The target was a YlxR domain-containing protein from Corynebacterium.

Target sequence: MSEGTCTSVPSQGPVRTCIASRRTLPVQRLLRCVAVRDGDGADATVRVVPDPRRRLPGRGAWITPTVEAYETAVQRRAFARALHVPADADTQLVLEHIGAAKEKETDY

Starting nanobody, numbered sequentially along the chain: QVQLQESGGGLVQPGGSLRLSCAASGSVSSILNRGWYRQPPGKQREWVATINKKGRAVYADSVKGRFAISRDNAKNTVYLQMNDLKPEDTAVYYCNALQPGAISWGQGTQVTVSS

A model of the two together, with the target as the first chain:
Amino acid sequence: MSEGTCTSVPSQGPVRTCIASRRTLPVQRLLRCVAVRDGDGADATVRVVPDPRRRLPGRGAWITPTVEAYETAVQRRAFARALHVPADADTQLVLEHIGAAKEKETDY
Amino acid sequence: QVQLQESGGGLVQPGGSLRLSCAASGSVSSILNRGWYRQPPGKQREWVATINKKGRAVYADSVKGRFAISRDNAKNTVYLQMNDLKPEDTAVYYCNALQPGAISWGQGTQVTVSS
């Protein structure tokens, strides 16, 4: 009945599962993505957008912010499954963010 | 099931231009995205540009405004037009193609920008 030894959870805060790798990681290591409708009409274009500040409402999909993980998610239709959106939803803004975000100290 | 072959690499001086091609063969109708990547000497491979099935292109910040990805569906070929080349653009350039359940890569073509 001893207290936990090496099984203590690290003090890193909340974790989420990456939709590409299915591995559970601290949220600091992941990019949140959400689905948004683009335009005013019904059935307007559905886009998956990056939410690096975790402020957008709705269901989130979490992904390791690497191009490899992005491509895995696309070819496995993981964004569509996780966000309940059509398979042809436009995910290009997520890729654009991943390729750009490393060059600026937005969160430092 | 998809084979990719890059071509068009070579030696070019700073400020010059080069056009890479990536021809696809095999089960090409299921391709979702086509992309270009590069591996500079001694560095990890990095993303350059991607074009999706609807023709929308996105670019890495380091090449935006200088490089253009395009496609010719009749030839199953994507191109990377590289303008205003700089020494840091020196790398082996790879193309890829995403299909449901698979990612295919080309063998790479060397681009050298020498001062």

All structures and binding changes came from computational predictions of each variant's interface, not from measurements.

The first candidate, I51R/L98A/I103L, was predicted to bind worse than the starting design. In the binder's CDR3, Leu98 had rested against target Glu71 and Val74, whereas the short alanine only grazed Val74. Binder Leu103 kept isoleucine's contact with target Glu71 but not with Gln75, and binder Asn96 lost its hydrogen bond to Glu71. Position 51 stayed marginal, so thinner CDR3 packing was the likely cost.

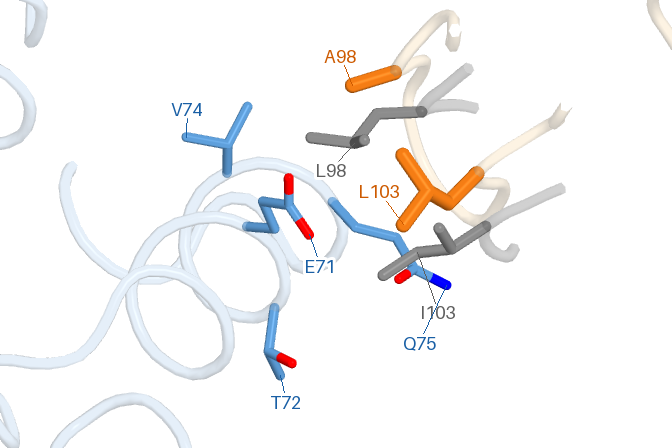
I103L and L98A near target Glu71, Val74 and Gln75, with old side chains in gray, new ones in orange and target residues in blue. The close-ups each come from a single predicted structure, whose polar contacts are dashed; the discussion ignores those that don't recur across predictions.

V58H/Q99Y was predicted to destabilize the complex severely. Val58 in the binder's CDR2 had fitted against target Gln92, Leu95 and Glu96, but histidine engaged only Glu96, while binder position 99 remained peripheral. The binder shifted, separating its Trp47 from target Leu95 and its Arg56 from target Asp90 and Gln92. A new hydrogen bond to Glu96 apparently could not replace valine's compact, nonpolar fit.

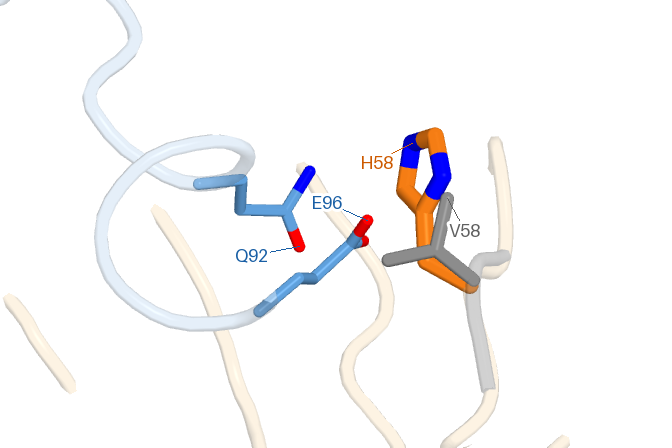
V58H beside target Gln92 and Glu96, with the old binder superimposed on the new pose.

With N52T/L98F/I103T, predicted binding was far worse. Binder Asn52 had lain against target Gln92, and the two CDR3 residues had covered target Glu71, Val74 and Gln75. The candidate could not be placed reliably on the target, so no new contacts were available to explain the loss.

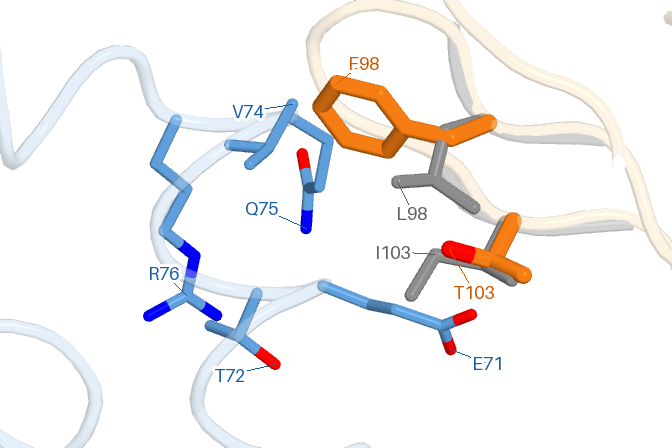
L98F and I103T near target Glu71, Val74 and Gln75, with the candidate superimposed on the earlier pose.

L98I/I103T was predicted to bind better and became the current lead. Binder Ile98 retained the packing against target Glu71 and Val74 and extended it to Gln75, while binder Thr103 exchanged packing for a hydrogen bond to Gln75. Elsewhere, binder Asn52 gained a hydrogen bond to target Asp90, and binder Asn96 lost its bond to Glu71. The pair plausibly divided the work, with a hydrocarbon covering the helix and a hydroxyl meeting its polar edge.

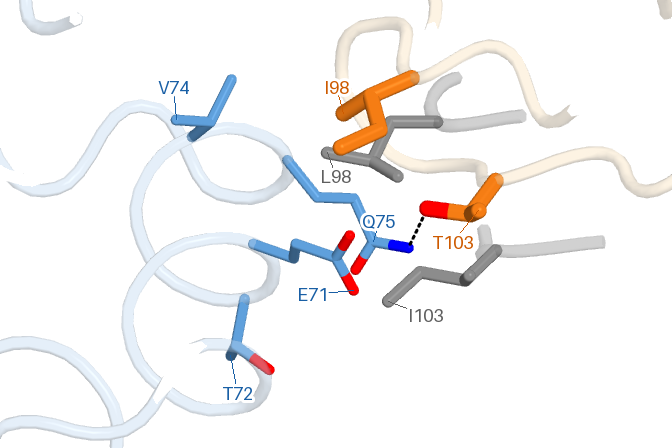
L98I and I103T beside target Glu71, Val74 and Gln75.

Made on this new lead, R56Q/G101Q was predicted to bind much worse. Neutral glutamine at binder position 56 kept a backbone hydrogen bond to target Gln92 but gave up the salt bridge to target Asp90, which also lost its bond to binder Asn52. Binder Gly101 had formed a backbone-to-backbone hydrogen bond with target Gln75, and its replacement did not. Either site could have been responsible.

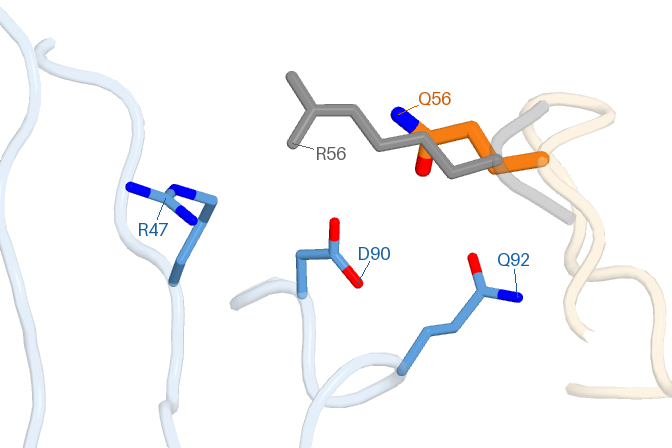
R56Q among target Arg47, Asp90 and Gln92.

For T50N/V58E, the prediction was a strongly destabilized complex. Binder Thr50 and Val58 had both leaned on target Leu95, and no dependable arrangement emerged for their replacements. Placing an amide and a carboxylate by that leucine, with the negative charge also near target Glu96, may have been unfavorable.

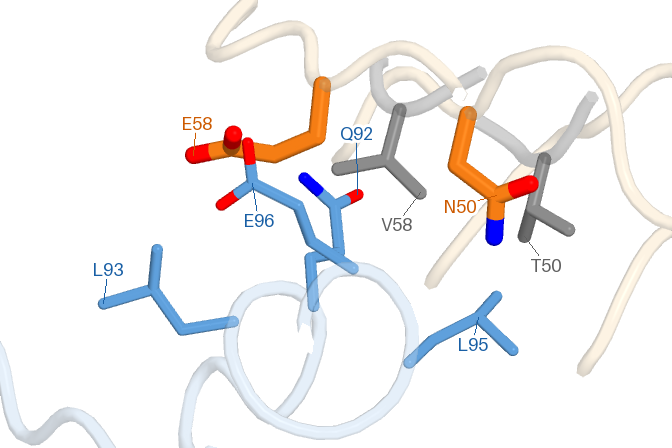
V58E and T50N with target Gln92, Leu95 and Glu96.

R56N/A102R left predicted binding about the same, and the current lead was retained. Binder Asn56 replaced the salt bridge to target Asp90 with a hydrogen bond and kept the backbone bond to target Gln92. Binder position 102 still only brushed target Gln75. This suggested that Asp90 could be satisfied by a neutral partner, which also avoided putting a positive charge near target Arg47.

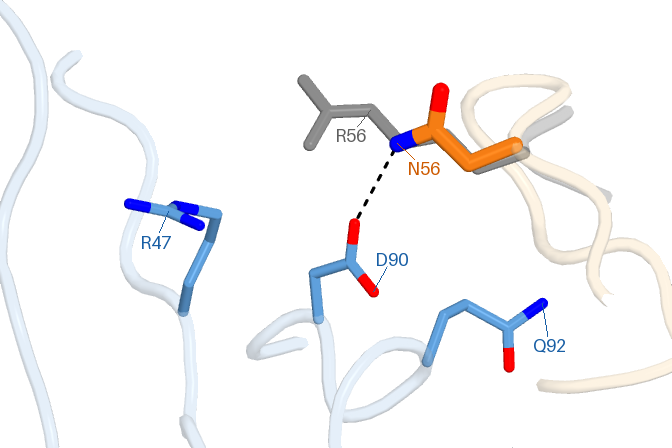
R56N alongside target Arg47, Asp90 and Gln92.

The candidate K54V/T103Y was predicted to bind far worse. Valine removed binder Lys54's faint contact with target Asp88. Binder Tyr103 lay against target Glu71 and Gln75 but lacked threonine's hydrogen bond to Gln75. Losing that bond, or a positive charge near an acidic loop, might have outweighed the added packing.

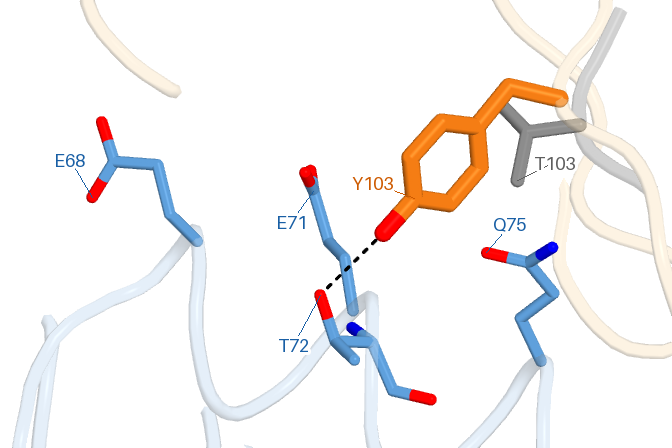
T103Y near target Glu68, Glu71 and Gln75.

L32F/I98W was predicted to destabilize the complex. In the binder's CDR1, Phe32 contacted target Val74 as leucine had. Binder Trp98 still covered target Glu71 and Val74 but no longer Gln75, and the backbone bond between Gln75 and binder Gly101 disappeared. The larger rings probably disturbed how CDR3 sat on the helix.

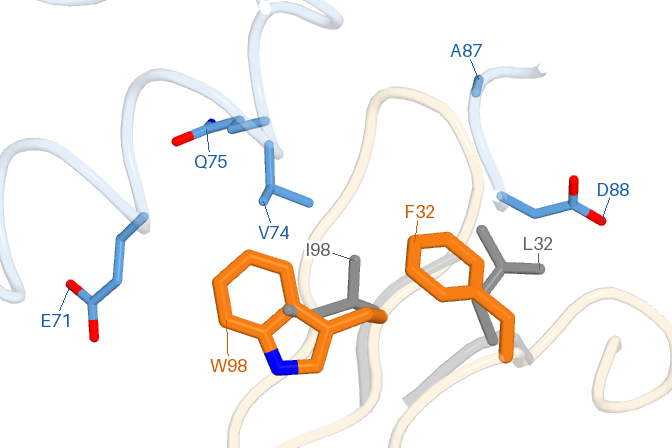
I98W and L32F near target Glu71, Val74 and Gln75, with the old binder superimposed on the new pose.

T50A/N96S made little difference to predicted binding and was not carried forward. Alanine gave up binder Thr50's packing against target Leu95 and its backbone hydrogen bond to target Gln92, while serine lost binder Asn96's already faint contact with target Glu71. Binder Asn33 gained a hydrogen bond to Gln92, perhaps compensating.

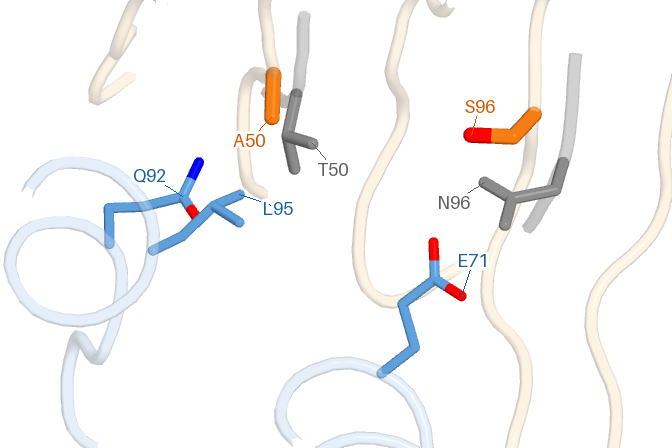
T50A and N96S with target Glu71, Gln92 and Leu95.

R56Y/I98N/T103Y brought a large predicted destabilization. Binder Tyr56 lost the hold on target Asp90, polar Asn98 lost isoleucine's packing along the target helix, and Tyr103 traded the hydrogen bond to target Gln75 for contact with Glu71 and Val74. The whole binder moved, and packing by its Tyr37 and Thr50 was lost too. Weakening the CDR2 and CDR3 anchors together likely allowed the shift.

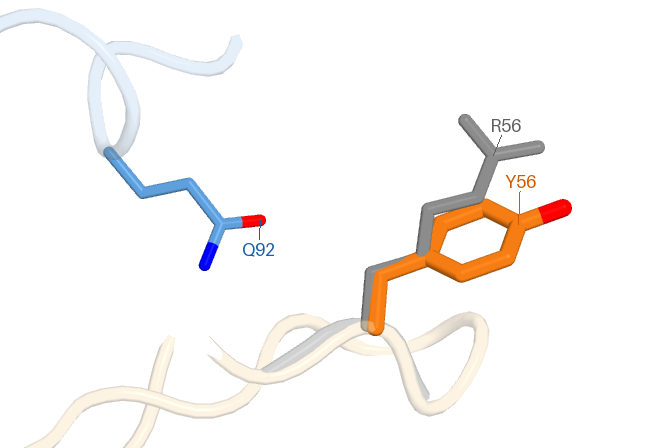
R56Y beside target Gln92, with the old binder superimposed on the new pose.

With T50D/I51L/P100F, the nanobody was predicted to bind worse. Binder Asp50 kept threonine's contacts and added a hydrogen bond to target Gln92, binder Leu51 stayed marginal, and binder Phe100 met target Arg77 as proline had. Binder Asn52 switched its hydrogen bond from target Asp90 to Gln92. These contacts did not clearly explain the decline, although a charge beside target Leu95 may have been costly.

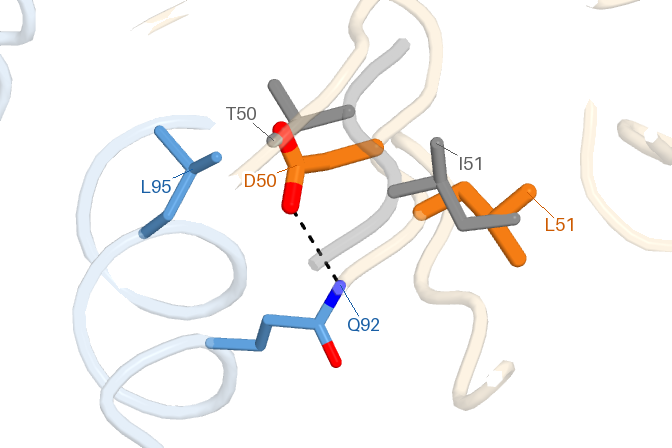
T50D and I51L near target Gln92 and Leu95.

L32K/G101A was predicted to destabilize the complex greatly. Binder Leu32 had made a hydrophobic contact with target Val74, which the charged lysine only skimmed. Binder Ala101 lost the backbone bond to target Gln75, possibly because that bond needed a loop shape that glycine adopts more easily.

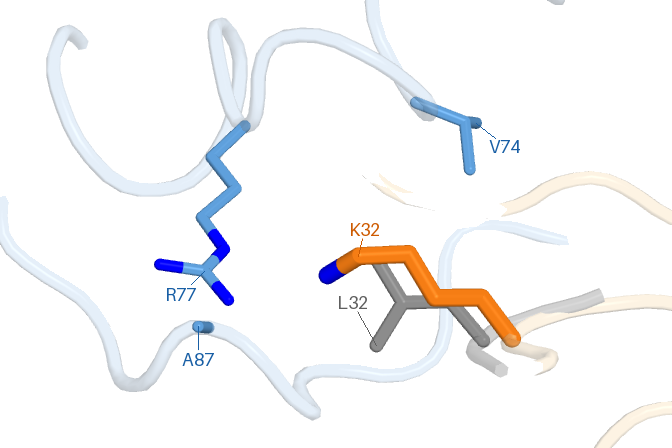
L32K near target Val74, Arg77 and Ala87.

For N33G/G101A, predicted binding was worse. Glycine removed binder Asn33's light contacts with target Tyr70, Val74 and Gln92. Binder Ala101 again lost the bond to target Gln75, although binder Gln99 and Ala102 gained backbone bonds to that residue. Since the previous candidate shared G101A and fell further, L32K appeared more damaging than N33G.

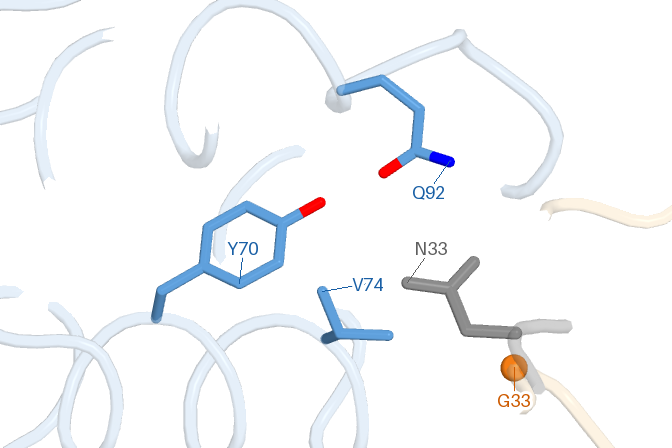
N33G with target Tyr70, Val74 and Gln92.

N33Q/P100T was predicted to stabilize the complex, and both mutations joined the current lead. One methylene longer than asparagine, binder Gln33 hydrogen-bonded to target Tyr70, Thr91 and Gln92 and nestled against Tyr70 and Val74. Binder Thr100 preserved the contact with target Arg77, and binder Asp61 gained packing against target Glu103. Glutamine's reach across both target helices was the likelier source of the gain, though it was not tested alone.

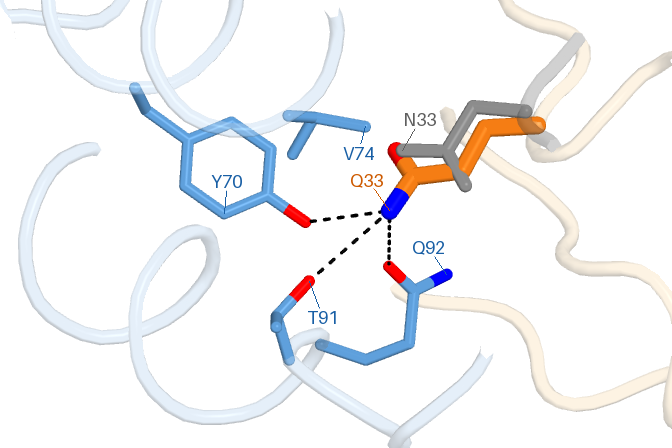
N33Q among target Tyr70, Val74, Thr91 and Gln92.

L32I/R34M/R56S was predicted to bind about as well as this lead, which stayed in place. Binder Ile32 maintained contact with target Val74, and binder position 34 made no lasting contact either way. Binder Ser56 substituted a hydrogen bond for the salt bridge to target Asp90, again suggesting that charge was dispensable there. Binder Gln33 lost its packing against target Tyr70 and its bond to Gln92, without an evident net cost.

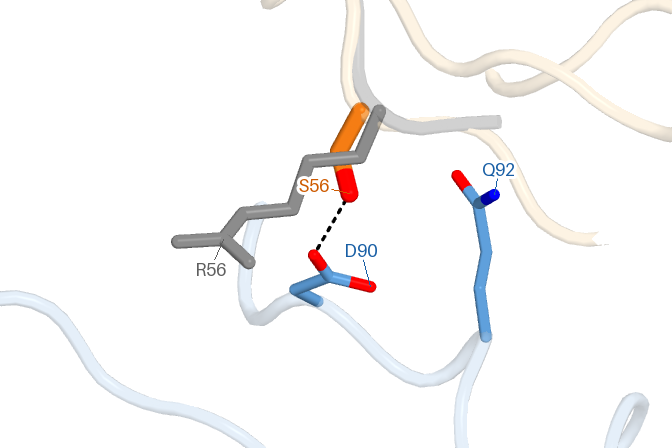
R56S beside target Asp90 and Gln92.

I98R/Q99A was predicted to bind much worse. Binder Arg98 kept target Val74 but left Glu71 and Gln75, reaching instead to the backbone of target Ala89, while Ala99 lost only a glancing contact. Binder Leu32 and Gln33 both lost their packing against Val74. The long, charged side chain seemingly disrupted this cluster, and new contacts, including a salt bridge from binder Arg45 to target Glu71, did not make up for it.

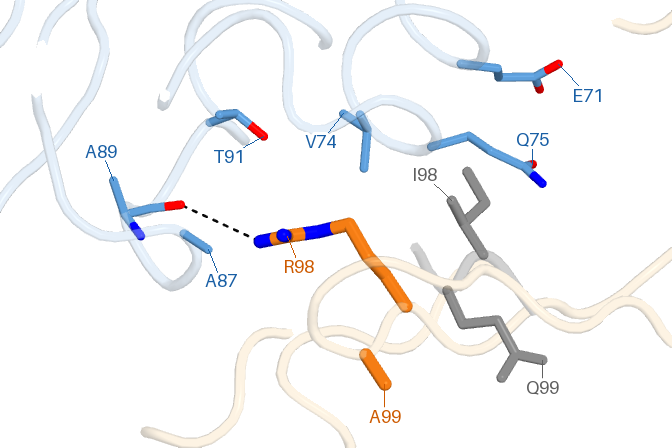
I98R and Q99A near target Glu71, Val74, Gln75 and Ala89.

R56H/T100L/A102Y was predicted to bind better and became the current lead. Binder His56 hydrogen-bonded to target Asp90 in place of the salt bridge, kept the backbone bond to target Gln92, and settled against Asp90, Gln92 and Leu93. Binder Leu100 still met target Arg77, and binder Tyr102 only brushed target Gln75. Histidine's combination of a polar group and a compact ring plausibly helped, but the three mutations were not separated.

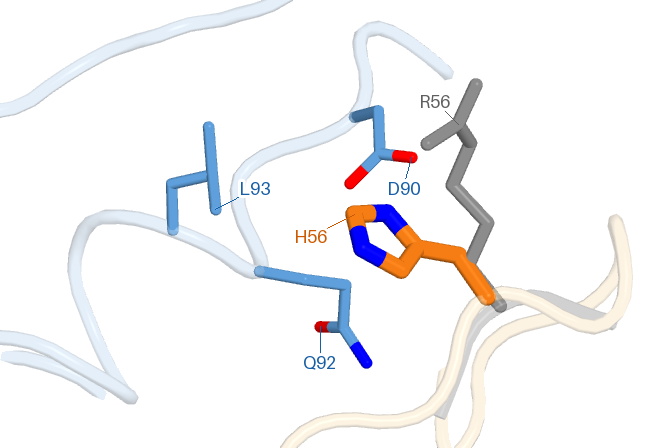
R56H beside target Asp90, Gln92 and Leu93.

That candidate was the best overall and was predicted to bind far better than the start, with a confidently modelled interface. Relative to the starting nanobody, it carried N33Q/R56H/L98I/P100L/A102Y/I103T.

Final sequence: QVQLQESGGGLVQPGGSLRLSCAASGSVSSILQRGWYRQPPGKQREWVATINKKGHAVYADSVKGRFAISRDNAKNTVYLQMNDLKPEDTAVYYCNAIQLGYTSWGQGTQVTVSS

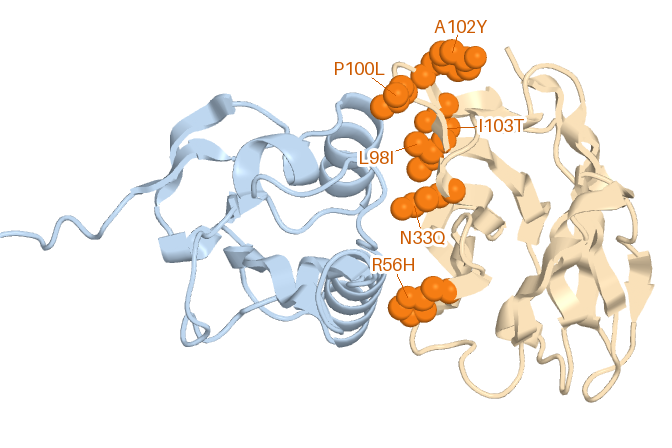
The final complex, with the target in pale blue, the binder in pale orange and side chains that differ from the start as orange spheres.

The predictions favored a binder that covered two target helices with closely fitting side chains. Around target Glu71, Val74 and Gln75, they preferred medium-sized aliphatic residues at binder positions 32 and 98, glycine at 101 for the backbone bond, and a small hydrogen-bonding threonine at 103 alongside Ile98. Glutamine at binder position 33 linked this helix to target Gln92. On that second side, they favored a partner for target Asp90 at binder position 56, where histidine also supplied packing, together with binder Asn52 and a compact, nonpolar Val58. The binder's framework contributed as well, with Tyr37 at target Glu71, Trp47 at target Val67 and Leu95, and Lys64 paired with target Glu96, although these residues were never varied.

Binder positions 100 and 102 appeared permissive. The predictions disfavored candidates with tiny, aromatic or polar residues at binder position 98, lysine at 32, asparagine or aspartate at 50, polar replacements at 58, alanine or glutamine at 101, tyrosine at 103, or a residue at 56 that let go of target Asp90. Because the mutations always came in groups, each of these preferences remained an inference.